User: A tyrosine stands out on a loop beside the sheet of this target, small ribosomal subunit protein bS6 from the Patescibacteria group. How does a 90-residue minibinder meet that site?

Target: MIYSQSDMKYELITVLPGDTTPAKKKSATAKIEKIVNILEGKIDKVNDWGKKELAYPIKKNNSGVFLIFDLELSAKAAKELLSKLRIEEELIRHLLIKQR

Starting binder: MTKEERIKKLAKKYGLSVEVATLLAEFFLYGGMYIEYDDEDGEDSIRIYFNPDEEGLKKYPEYAGKSIKIPDKVPKAVLAIILGFADKNQ

Reply: Binder helices meet the loop carrying that tyrosine, target Tyr56, while binder Met33 and Ile35 pair backbone to backbone with the target strand at His94, Leu96 and Lys98. Every structure and outcome here is computed, with nothing measured in a laboratory.

User: Does F28L+D53E make this a better or a worse binder?

Reply: A worse one, by prediction. In the binder's second helix, Leu28 trades phenylalanine's packing against target Arg93 and His94 for Tyr56. Binder Glu53 keeps the salt bridge to target Lys59. Neither swap can be blamed alone, and the starting design remains the current lead.

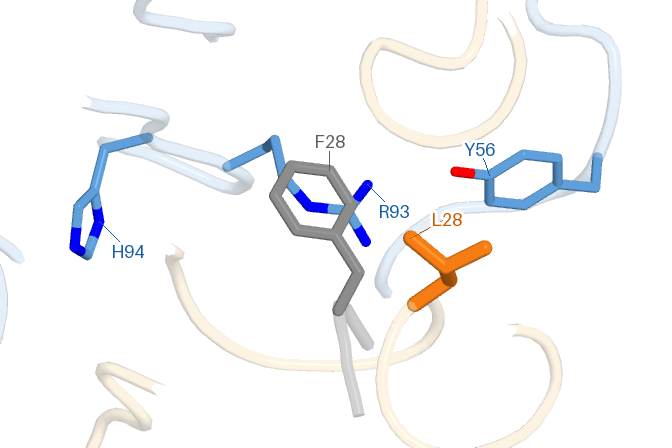
F28L near target Tyr56, Arg93 and His94, with the old side chain gray, the new one orange and target residues blue. The close-ups each come from a single predicted structure, whose polar contacts are dashed; the text follows the consensus of the predictions, so the two can differ.

User: What does Y34S+I81Q do to the strength of the complex?

Reply: It is predicted to weaken it. On the binder's pairing strand, Tyr34 spans target Tyr10, Leu82, Leu96 and Lys98; little serine reaches only the leucines. Binder position 81 also loses its backbone hydrogen bond to target Tyr56, so either loss could matter.

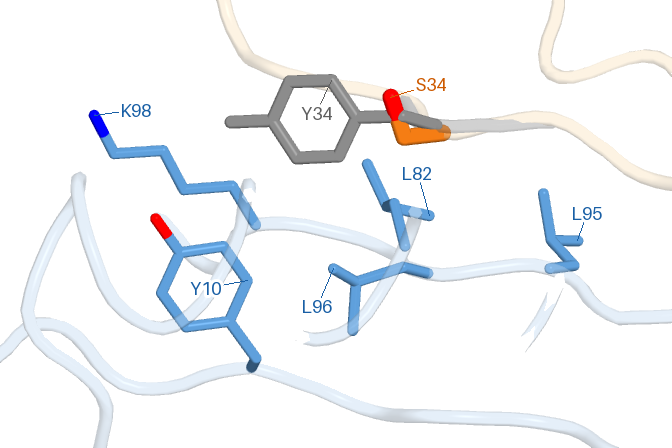
Y34S with target Tyr10, Leu82, Leu96 and Lys98.

User: Is K3E+Y37F tolerated without loss of affinity?

Reply: No, predicted affinity falls. Binder Glu3 still touches target Tyr56, and binder Phe37 keeps target Arg100 while adding Gln99. The contacts don't explain the decline.

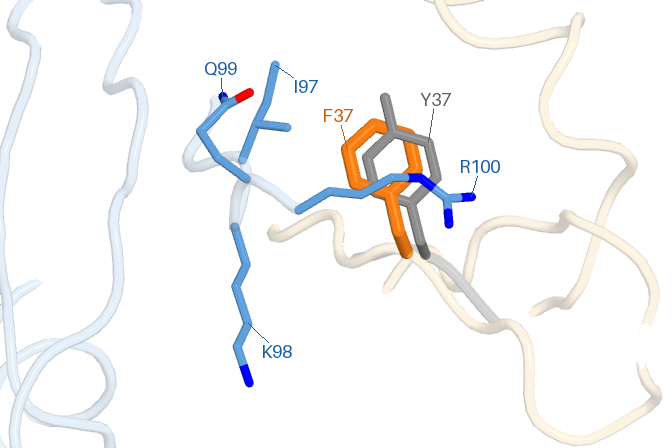
Y37F beside target Gln99 and Arg100.

User: Assume F85Y is introduced. Is binding predicted to drop?

Reply: No, it stays level. In the binder's fourth helix, tyrosine keeps target Phe66 and adds Trp49 and Lys52, while binder Asp72 loses its salt bridge to target Arg100. The lead is unchanged.

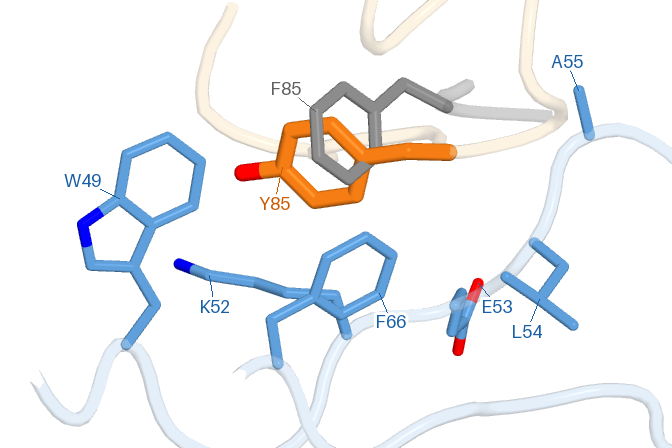
F85Y among target Trp49, Lys52 and Phe66.

User: Following F28I, how does the candidate compare with the current lead?

Reply: It is modelled to bind comparably and is not kept. Binder Ile28 exchanges target His94 for Tyr56 but still leans on Arg93, suggesting that this position can do without a ring.

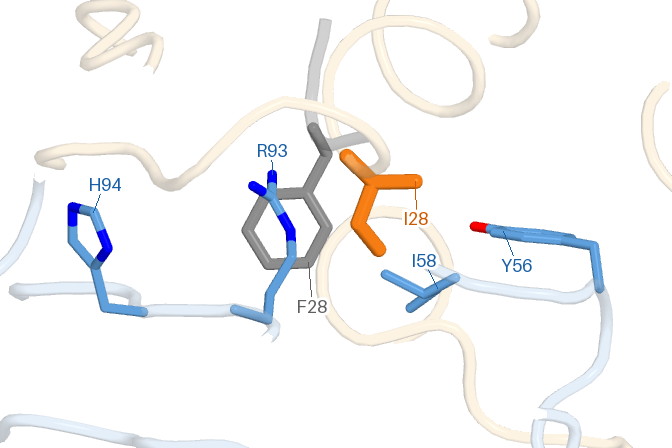
F28I near target Tyr56, Arg93 and His94.

User: How does L29F look for binding?

Reply: Unremarkable, with predicted binding unchanged. Either side chain at binder position 29 rests on target Ile58, and the hydrogen bond to target Arg93 comes from the backbone. Leucine stays.

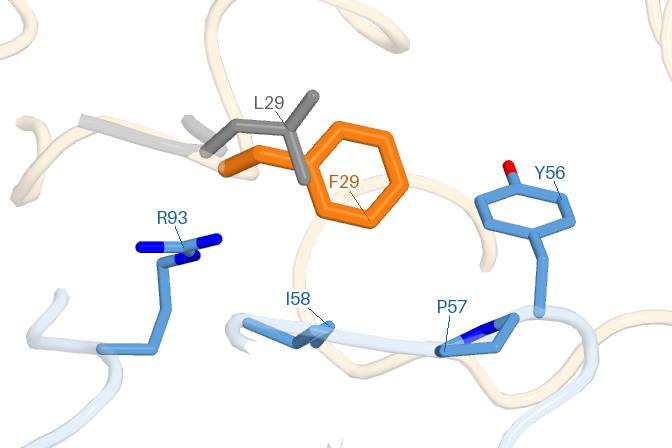
L29F near target Ile58 and Arg93.

User: Does R6L+I81F make a better or a worse binder?

Reply: Neither; the prediction is comparable. Binder Arg6 only grazes target Ala55, whereas Leu6 settles against target Tyr56. Binder Phe81 also contacts that ring, replacing a backbone hydrogen bond. Added nonpolar contact brings no net gain, so neither swap is kept.

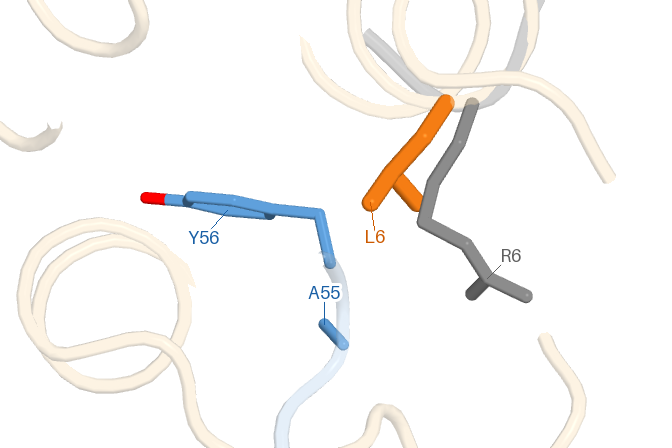
R6L beside target Ala55 and Tyr56.

User: What does F28N+Y34L do to the complex?

Reply: It weakens it greatly in the prediction. Binder Asn28 keeps target Arg93 but loses His94, and binder Leu34 misses target Tyr10 and Lys98, as serine does. Tyrosine's reach probably matters, although a polar side chain at 28 may share the blame.

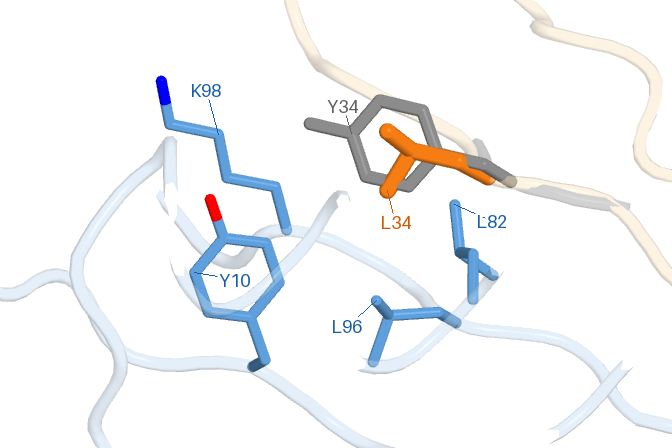
Y34L with target Tyr10, Leu82, Leu96 and Lys98.

User: Is I35H tolerated?

Reply: No, much of the predicted affinity is lost. Binder Ile35 lies against target Leu95 and Ile97 in the middle of the strand pairing. With histidine, no reliable bound arrangement emerges. A polar ring probably suits this greasy spot poorly, whereas branched isoleucine favors both the surface and the strand shape.

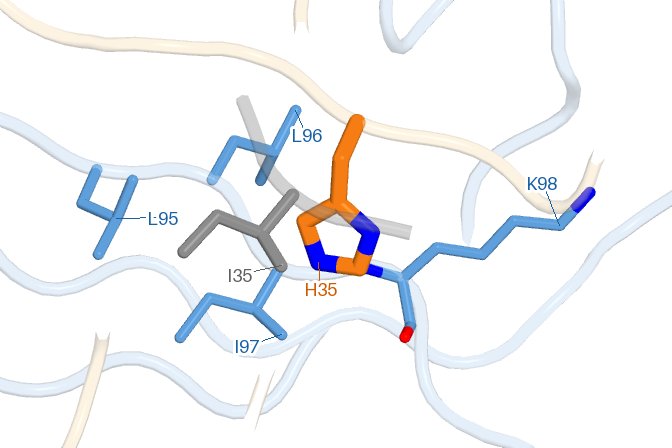
I35H near target Leu95, Leu96, Ile97 and Lys98.

User: Assume I82V+D87T is introduced. Is binding predicted to drop?

Reply: No, it is predicted to rise, making this candidate the current lead. Binder position 82 goes from skimming target Tyr56 to resting on Leu95. Binder Asp87 has no lasting partner, while Thr87 meets target Lys52 and Phe66, perhaps helped by its methyl group and lack of charge. The pose shifts too: binder Arg6 now hydrogen-bonds to target Tyr56, and binder Asn51 leaves target Leu82. The credit belongs to the pair.

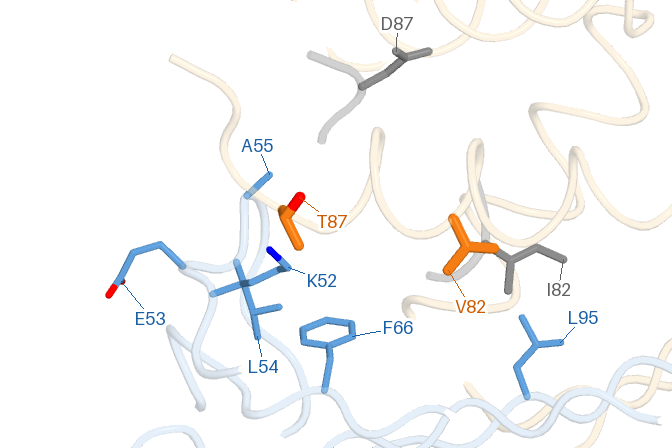
I82V+D87T, with the old binder laid onto the new pose, near target Lys52, Phe66 and Leu95.

User: Following G32D, how does binding compare with that lead?

Reply: It is predicted to be far stronger, and this candidate takes over. Binder Gly32, on the pairing strand, hardly meets target Arg93 and His94. Aspartate forms a salt bridge with the arginine, rests against the histidine and hydrogen-bonds to its backbone. A short acidic side chain seems well matched to this basic spot.

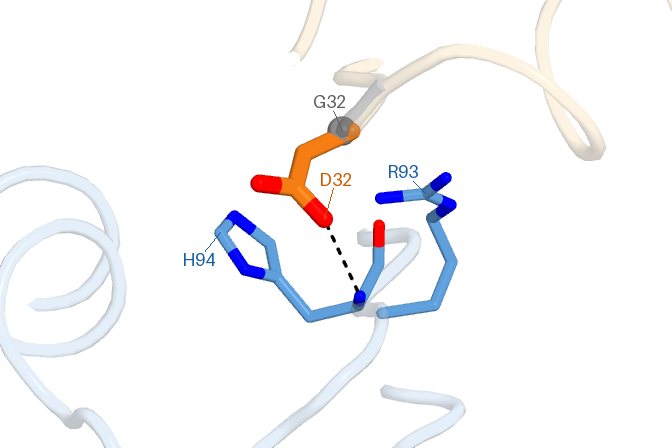
G32D beside target Arg93 and His94.

User: How does L79A look?

Reply: Predicted binding is about the same, so the lead holds. In the binder's fourth helix, alanine touches target Ile13 as leucine does, and binder Ile35 regains target Ile97. Bulk appears dispensable at 79.

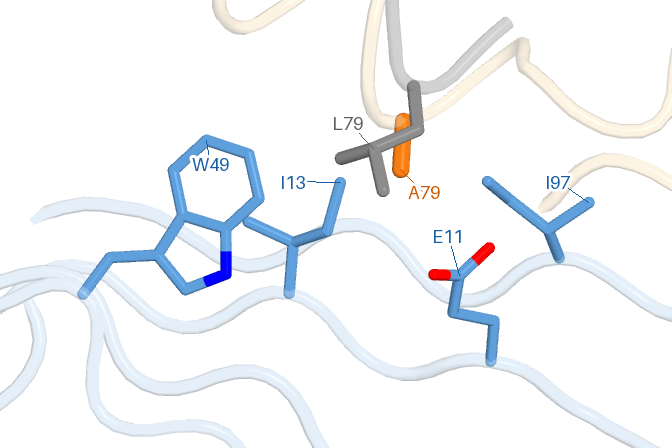
L79A near target Ile13 and Ile97.

User: On the current lead, does L29F make a better or a worse binder?

Reply: A worse one, as modelled. Binder Leu29 now sits against target Tyr56; phenylalanine keeps that contact and adds Ile58, yet fares worse. Since the same swap is neutral in the starting design, the shifted pose may leave less room.

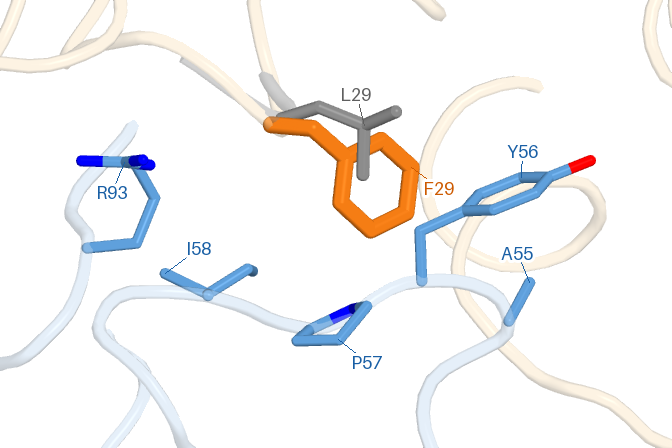
L29F near target Tyr56 and Ile58.

User: What does L29W+F85M do to the complex?

Reply: It sharply weakens predicted binding. Binder Trp29 spreads across target Tyr56, Pro57 and Ile58, while binder Met85 gives up phenylalanine's hold on Tyr56 and just brushes Ala55. The binder also loses Arg6's hydrogen bond and Asp32's salt bridge. Crowding at 29, the missing ring at 85, or both could be responsible.

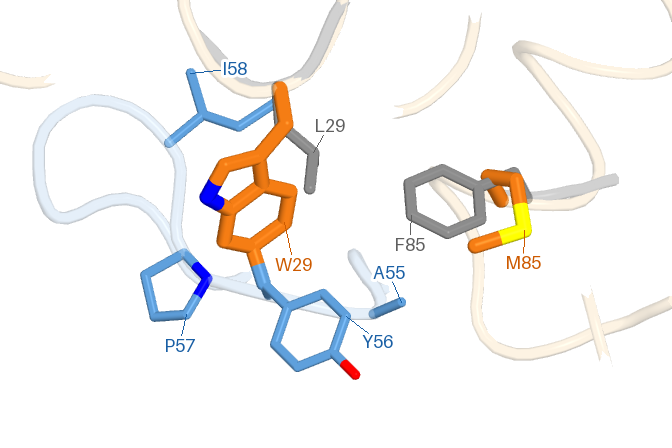
L29W+F85M along target Ala55, Tyr56, Pro57 and Ile58.

User: Is Y37F tolerated by itself?

Reply: Yes, with predicted affinity unchanged, though it is not adopted. Binder Phe37 keeps target Arg100 and adds Lys98, so the hydroxyl seems unnecessary. That casts suspicion on K3E in the earlier pair, although the lead differs.

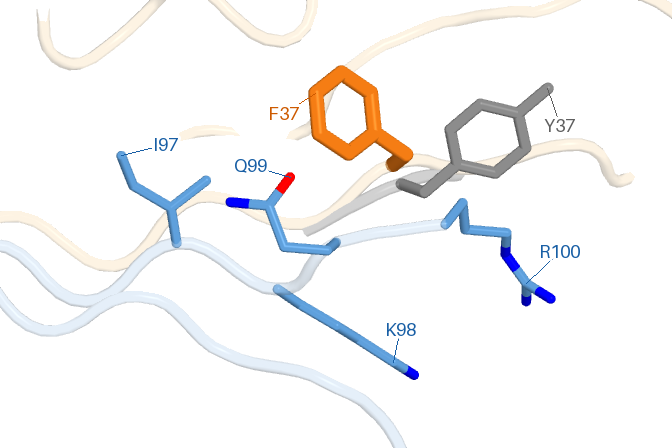
Y37F beside target Lys98 and Arg100.

User: Assume K12E+L79A is introduced. Is binding predicted to drop?

Reply: No, it holds steady and the lead stays. Binder position 12 has no stable target partner with either charge. Binder Ala79 again keeps target Ile13, now joined by binder Leu83.

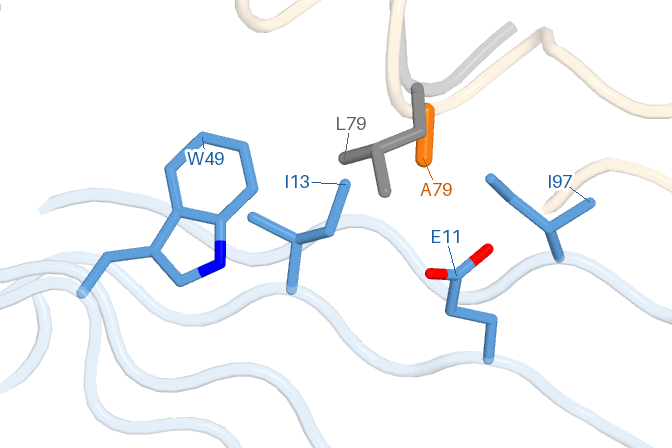
L79A near target Ile13 and Trp49.

User: Which design comes out best overall?

Reply: The one carrying G32D+I82V+D87T. Its modelled interface is confident, and it is predicted to bind far better than the start.

Final binder: MTKEERIKKLAKKYGLSVEVATLLAEFFLYGDMYIEYDDEDGEDSIRIYFNPDEEGLKKYPEYAGKSIKIPDKVPKAVLAIVLGFATKNQ

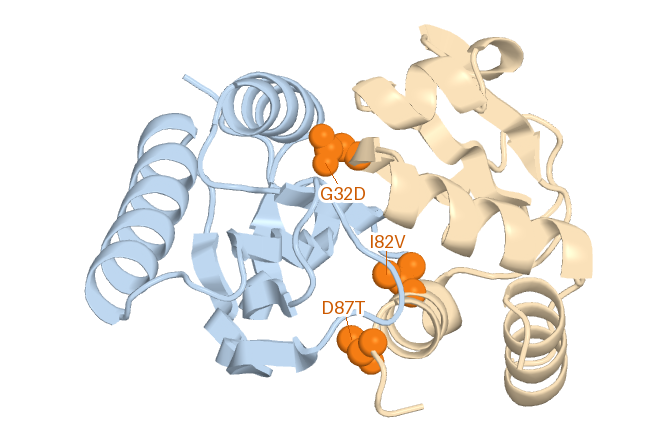
The final complex, with the target pale blue, the binder pale orange and side chains that differ from the start as orange spheres.

User: What does this target want from a binder?

Reply: The predictions favor a strand paired with target His94 through Lys98. On that binder strand, they favor aspartate at 32 facing target Arg93, a long aromatic such as Tyr34 reaching target Tyr10 and Lys98, and nonpolar Ile35 over target Leu95. Either tyrosine or phenylalanine serves at binder position 37.

Around the strand, they favor a hydrophobic residue at binder position 28, with binder Leu29 and Phe85 against target Tyr56. Binder Val82 and Thr87 help as a pair, meeting target Leu95 and the Lys52 and Phe66 patch respectively. Binder positions 12 and 79 look permissive.

They argue against histidine at binder position 35 and large rings at 29 in the final pose. Shrinking Tyr34 also looks risky, though that evidence comes only from paired swaps. Touching more of the target does not by itself improve predicted binding.